The target, a STAS/SEC14 domain-containing protein from Hyphomicrobiales: MSLHLQSVRVKTGSHDTEGLLIFADDLLVAVLVRLSDDHEEDAGKWFLEAGFDGADDPVQPKFVDLDEAQAWIYRRLGGH

The starting design, an 83-residue minibinder: MSEVQRELAEMPLEELEELADELPPEAASKLRQAIKQYLEGGNSAFMRMNLAKASYFIIAAILGGEADEFVREFLERRARRRQ

Computed backbone of the complex, before any changes:
Amino acid sequence: MSLHLQSVRVKTGSHDTEGLLIFADDLLVAVLVRLSDDHEEDAGKWFLEAGFDGADDPVQPKFVDLDEAQAWIYRRLGGH
Amino acid sequence: MSEVQRELAEMPLEELEELADELPPEAASKLRQAIKQYLEGGNSAFMRMNLAKASYFIIAAILGGEADEFVREFLERRARRRQ
Repeated sequence: MSLHLQSVRVKTGSHDTEGLLIFADDLLVAVLVRLSDDHEEDAGKWFLEAGFDGADDPVQPKFVDLDEAQAWIYRRLGGH
Repeated sequence: MSEVQRELAEMPLEELEELADELPPEAASKLRQAIKQYLEGGNSAFMRMNLAKASYFIIAAILGGEADEFVREFLERRARRRQ
């Protein structure tokens, strides 16, 4: 299993406009948005907007970087 | 959450499926996959919001800055047909 990332610009009603689609073997498993400077200590983190196939959590995590996000998604999808 | 994302969250799933039919095949396939996951995942309010957010990102990935207009025009056509 490998993860493929696709950038997308999104309108969220805030300054959080940098989005990311994450695919595992061509299946969409997560969408992230990068938190703008409006989020103070969380600025620049990647927020899990939505997840599928086990890559979700009702308490939506914030990742300090994309390496952390990918590792988390990989583990949730049953990766090693 | 934006006004368009709210509209995607509030539309009946039947209409979301019809919206998918108006997208290019690659995007349509991804949106239908997200709908299937929602239905298979117990279709909670939380997962309905996930579906709406994923739908918007899928539409935006294909249509870019035209995503909001696409959704609004789709809704306007649907509303006009009900008159």

The site was a stretch of the target's strands bearing the hydrophobic residues V8, L21, F23, L28, V31 and F52, bordered by loops with the charged K11, D53, D56 and D57. The binder laid helix 4 across it, with support from helix 3, helix 5 and the N-terminus. All structures and effects described here were computed, and none was measured in an experiment. Each round altered the incumbent, the best binder up to that point.

Round 1 tried G65→A, and predicted affinity was essentially unchanged. This binder loop position made no lasting contact with the target as either glycine or alanine. A hydrogen bond from binder Q37 to target D53 disappeared elsewhere, at no apparent cost. The starting design remained the incumbent.

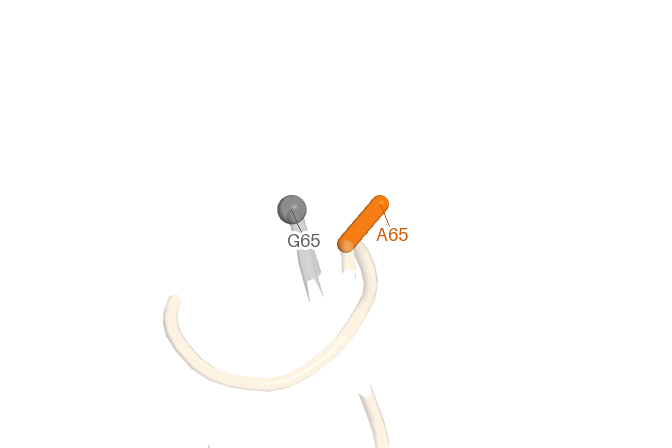
G65→A, with no target residue near enough to draw; close-ups show the old side chain in gray, the new in orange and target residues in blue. Dashes in these pictures mark polar contacts in a single prediction; the description keeps to bonds found in a majority of the models.

With Y56→R in round 2, computed binding went down. The helix 4 tyrosine had rested against target V10 and K11 and hydrogen-bonded to the K11 backbone. The variant could not be placed reliably on the target. Arginine probably suited the spot poorly because it replaced a flat ring with a positive charge beside a lysine.

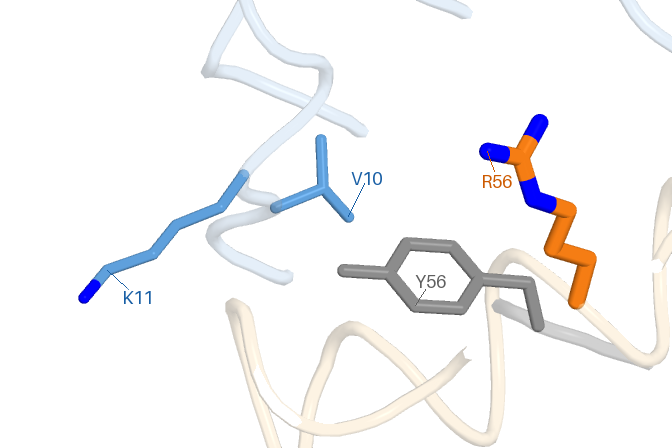
Y56→R beside target V10 and K11.

Round 3 combined Q5→R + F57→A and scored below the incumbent. Binder Q5, in helix 1, had only grazed target K11, whereas F57, in helix 4, had nestled among target V8, V10, G19, L21 and V31. No dependable binding mode emerged. Removing the ring from that hydrophobic patch was the likelier cause, though the two changes were not separated.

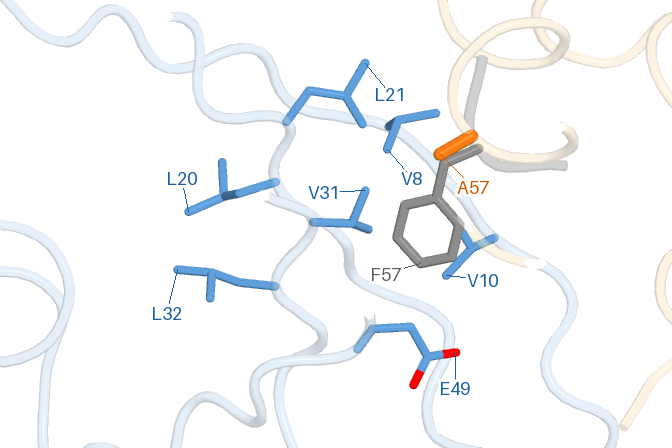
F57→A among target V8, V10, L21 and V31.

Round 4 brought L19→M + K30→I + I58→L, and predicted affinity was much higher. In helix 3, K30 had lain against target F23, and isoleucine reached both F23 and L28. In helix 4, I58 had touched target L28, while leucine only brushed L21. Binder position 19, in helix 2, stayed clear of the target.

Elsewhere, binder S2 gained a backbone hydrogen bond with target T12, and Q37 moved its hydrogen bond to the backbone of target D53. Binder K53 lost its salt bridge to target E49, and F57 lost touch with target L21. A nonpolar residue at position 30 plausibly suited its greasy neighbors better than lysine, but no change could be credited alone. All three were carried forward.

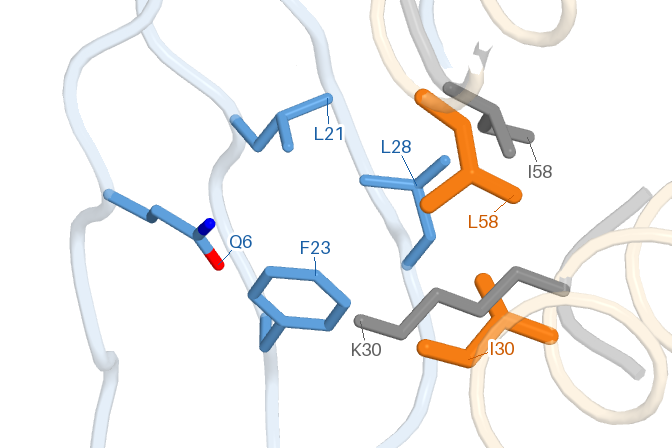
K30→I and I58→L near target L21, F23 and L28.

Q37→R, in round 5, was predicted to bind better. The helix 3 glutamine had hydrogen-bonded to the backbone of target D53. Arginine formed a salt bridge with that aspartate and a hydrogen bond to the backbone of target L28. Its length and charge apparently let it serve both partners, outweighing the loss of contacts from binder F46 to target Q60 and from binder N50 to target F52. This became the incumbent.

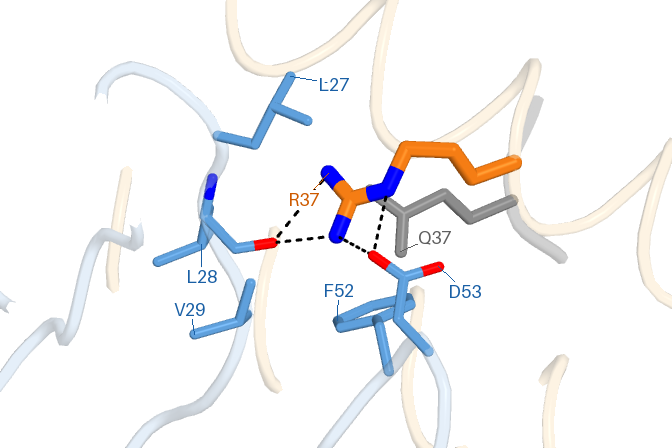
Q37→R with target L28, F52 and D53.

In round 6, R37→Q + F57→V sent computed binding sharply down. The pair removed the salt bridge to target D53 and shrank the side chain that now covered target V10, G19, V31 and E49. The model found no convincing placement, and either loss could have contributed.

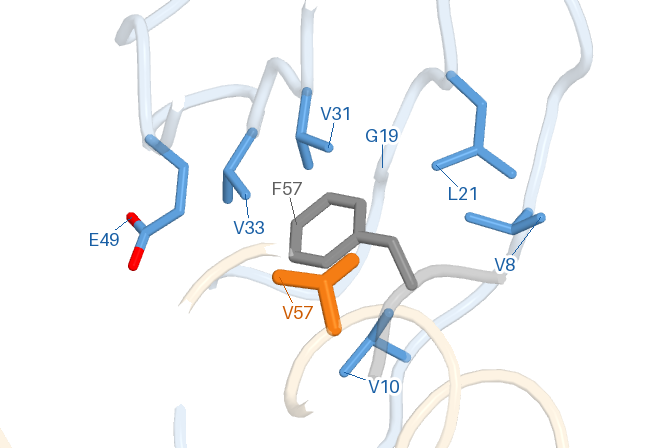
F57→V facing target V10, G19, V31 and E49.

Round 7 made Q5→K + F57→V + I62→G, which was predicted to bind worse. Binder K5 formed a salt bridge with target E49, but V57 kept only target V31 from the ring's former neighbors. Position 62, in helix 4, held no contact before or after, although glycine can weaken a helix. Binder Q33 gained hydrogen bonds to the backbone of target D26 and L28, and R37 reached target L27. Meanwhile binder I30 left target L28 and Y56 left target V10. The new contacts seemed not to repay the lost hydrophobic packing.

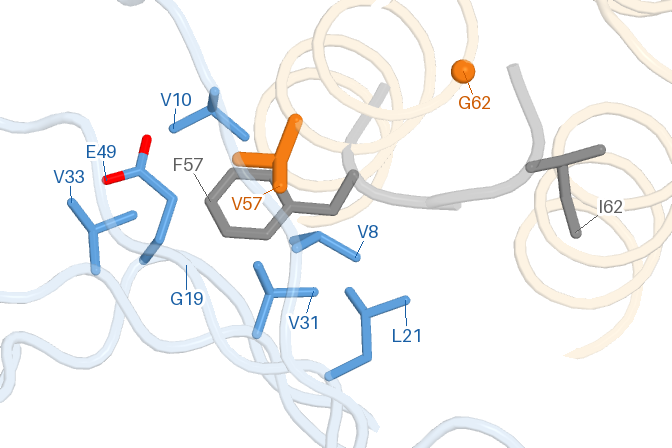
F57→V and I62→G, with target V10, G19, V31 and E49.

Q5→K + R37→Q scored far below the incumbent in round 8. Binder Q5 had skimmed target K11, T12 and E49, and R37 had linked target L28 and D53. The variant's position on the target was uncertain. Undoing round 5 presumably cost something, but the lysine's share was unresolved.

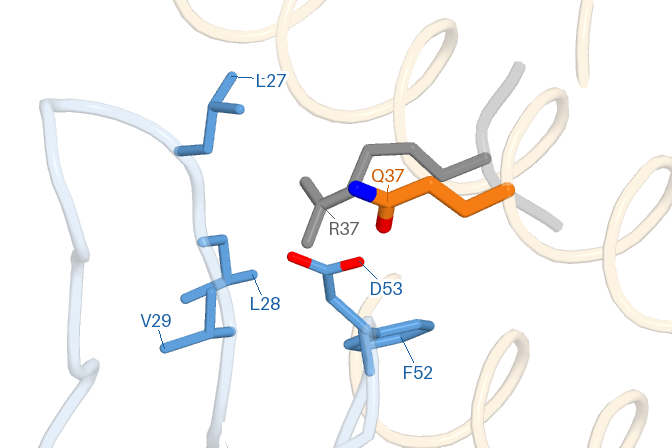
R37→Q near target L28 and D53.

For M1→K + M47→S in round 9, predicted affinity was much lower. The binder's first residue stayed in light contact with target T12. In helix 4, M47 had leaned on target F52, and serine made no stable contact. That was the visible difference, but it did not establish which change caused so large a drop.

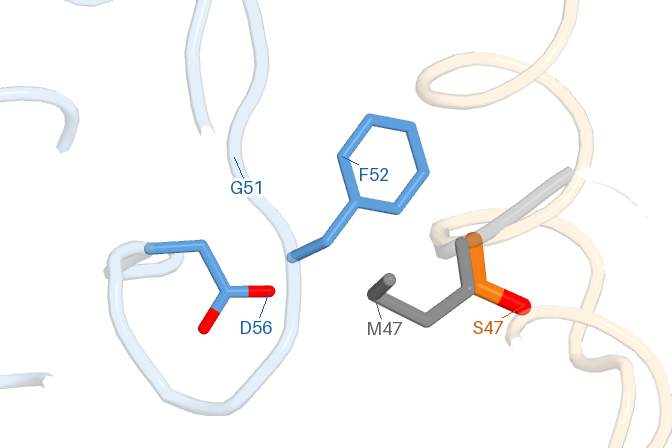
M47→S near target G51, F52 and D56.

Round 10 applied R37→Q + K53→A + F57→V, and computed binding went far down. On top of the round 6 changes, it removed a helix 4 lysine that had lain along target E49 and hydrogen-bonded to its backbone. No trustworthy complex resulted. Since the other two changes had already fared badly together, this said little about K53 itself.

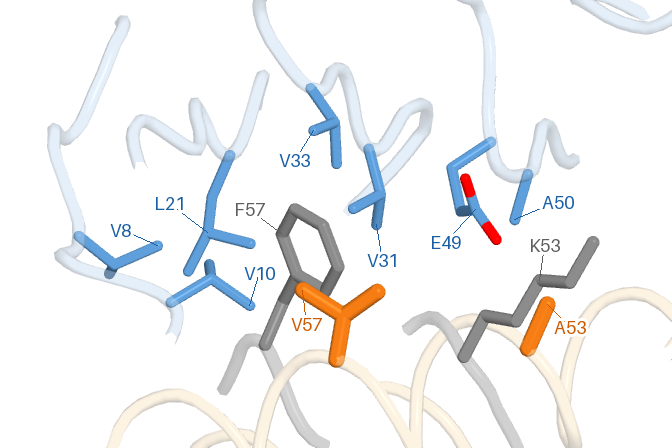
F57→V and K53→A near target V10, V31, E49 and A50.

The round 11 variant, S2→A + F46→D + A60→L, was predicted to bind much worse. Binder S2 had touched target T12. In helix 4, F46 had sat against target D56, D57 and P58, and A60 had just reached target V8, R9 and V10. With no reliable structure, the causes were conjectural: aspartate may have been repelled by the acidic loop, and leucine may have crowded the strand.

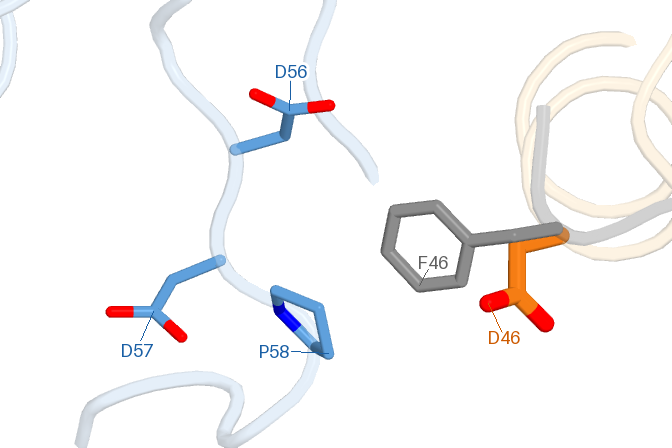
F46→D beside target D56, D57 and P58, with the variant laid onto the earlier design's pose.

Q33→L alone, in round 12, scored well below the incumbent. The helix 3 glutamine had only skirted target L27, and leucine settled against it. Binder F57 also picked up target V33, while Y56 lost target V10. These modest shifts did not explain the large fall, and an added hydrophobic contact was evidently no guarantee of improvement.

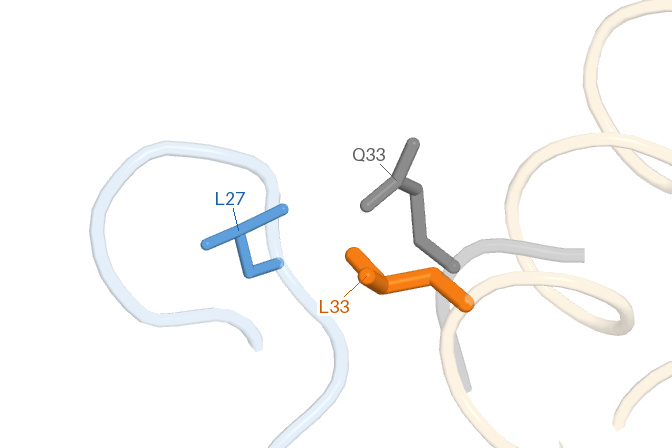
Q33→L next to target L27.

Round 13 paired R37→Q + Y56→R, and predicted affinity was far lower. The changes struck both flanks of the site, at target L28 and D53 on one side and V10 and K11 on the other, and left no well-defined binding mode. The result agreed with rounds 2 and 5, which had favored tyrosine and arginine at these positions.

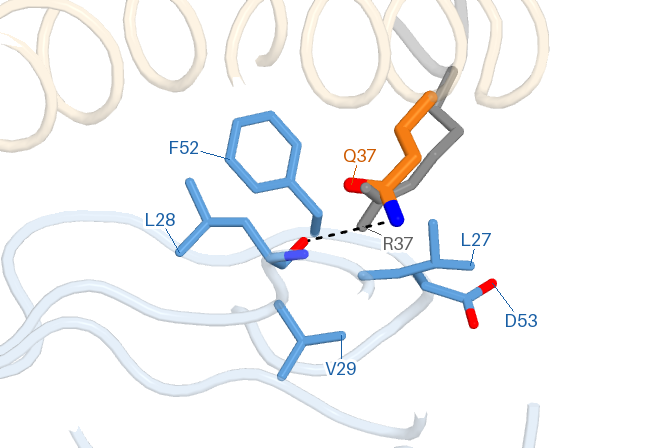
R37→Q with target L28, V29 and D53.

After S2→H + A61→V in round 14, computed binding dropped steeply. Binder S2 had rested on target T12, and A61, in helix 4, on target V8. The variant could not be docked with any certainty. Both replacements were bulkier, so crowding at either spot was a reasonable guess.

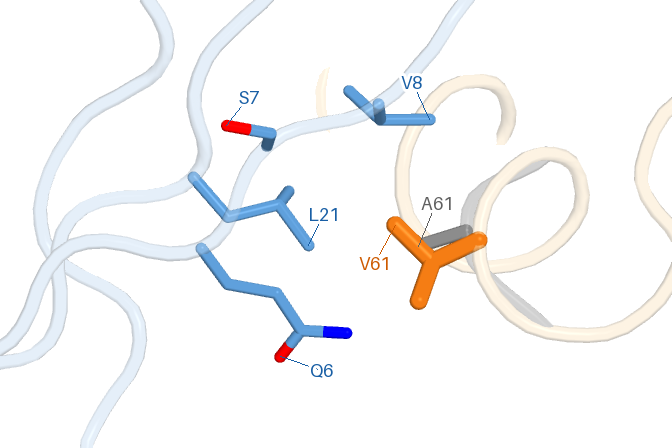
A61→V near target V8 and L21, overlaid on the earlier design's pose.

Round 15 tested Q5→K by itself, and it was predicted to bind far worse, with no dependable placement. The glutamine's light contacts with target K11, T12 and E49 gave little warning. Repulsion from K11 was possible, yet the same lysine had paired with E49 in round 7, so the contacts left the result unexplained.

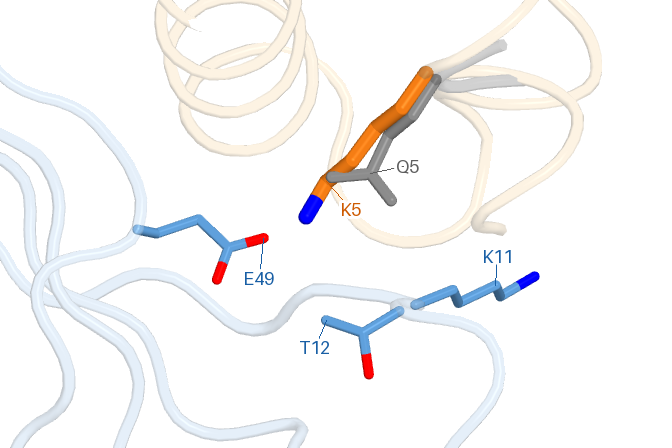
Q5→K near target K11, T12 and E49, overlaid on the earlier design's pose.

F57→V on its own scored far below the incumbent in round 16. The complex was again poorly defined. Valine is hydrophobic but was probably too short to span target V10, G19, V31 and E49 as the ring had. Curiously, Q5→K and F57→V each did more harm alone than together with I62→G in round 7, so their effects did not simply add.

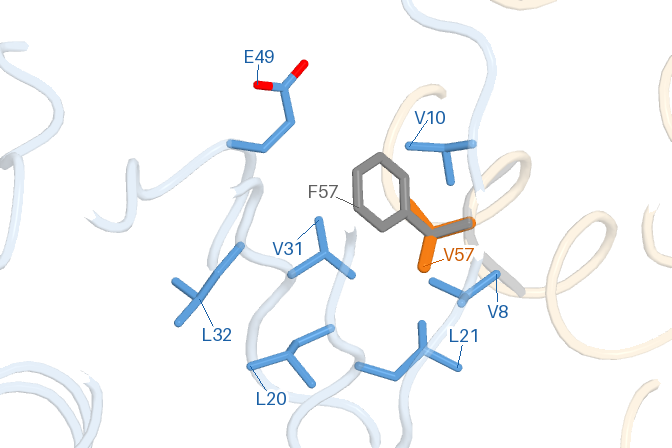
F57→V facing target V10, V31 and E49, overlaid on the earlier design's pose.

Round 17 introduced R37→Q + F57→Y + I62→E, and predicted affinity was much lower. Binder Y57 kept the ring's contacts, added target L21 and hydrogen-bonded to target E49. Q37 held the backbone of target L28 and touched F52 but lacked the D53 salt bridge, while E62 stayed off the target. Binder N50 also regained target F52, and D68 paired with target K11. The missing arginine or the cost of burying a hydroxyl may have mattered, but this well-connected interface did not account for the size of the decline.

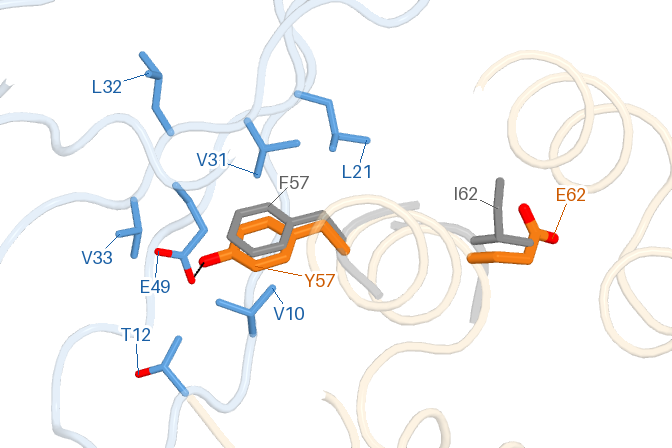
F57→Y and I62→E, with target V10, L21, V31 and E49.

With F46→R + M47→T in round 18, computed binding went up. Phenylalanine had merely lain against the target's D56, D57 and P58. Arginine kept the P58 contact, formed a salt bridge with D56 and hydrogen-bonded to the D57 backbone. Binder T47 gave up target F52, as serine had in round 9, so that contact was not indispensable. Binder A34 now touched F52, and M1 and S2 gained hydrogen bonds to the backbone of target T12 and K11, respectively. Matching the acidic loop's charge was the likeliest benefit, though it was not isolated. Both changes were kept.

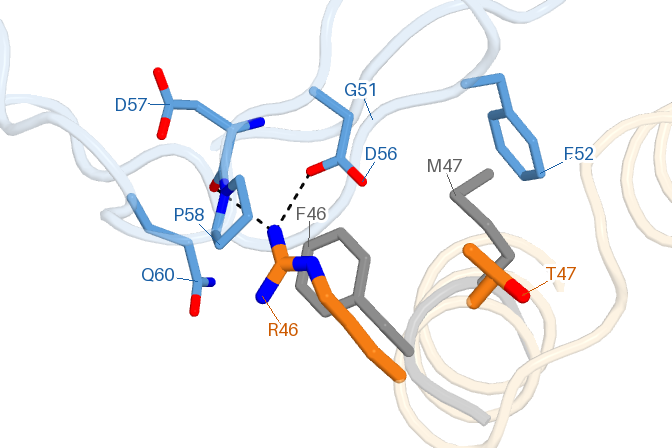
F46→R and M47→T near target F52, D56, D57 and P58.

That design was the best overall. It carried L19→M + K30→I + Q37→R + F46→R + M47→T + I58→L and was predicted to bind far better than the start, with a confidently modelled interface.

The final sequence: MSEVQRELAEMPLEELEEMADELPPEAASILRQAIKRYLEGGNSARTRMNLAKASYFLIAAILGGEADEFVREFLERRARRRQ

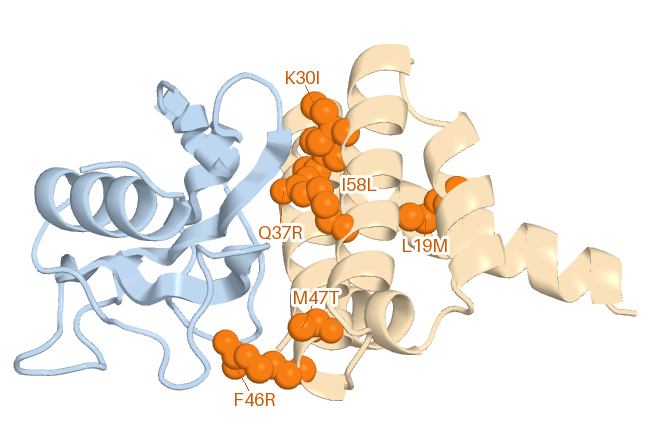
The final complex, with the target in pale blue, the binder in pale orange and side chains that differ from the start as orange spheres.

The predictions favored a hydrophobic center with charge-matched edges. At the center, they preferred phenylalanine at binder position 57, over target V10, G19, L21 and V31, and tyrosine at 56, against target V10 and K11. The best design also placed isoleucine at 30 on target F23 and L28, and small alanines at 34 and 54 on target F52 and at 61 on target V8. At the edges, they favored arginine at 37 for target D53 and, on less direct evidence, at 46 for target D56. Binder K53 and D68 paired with target E49 and K11, while the N-terminus held the backbone of target K11 and T12.

The predictions argued against a small side chain at binder position 57, arginine at 56, lysine at 5 and leucine at 33. Aspartate at 46 and extra bulk at 2, 60 or 61 were also suspect, though they were tested only in combination.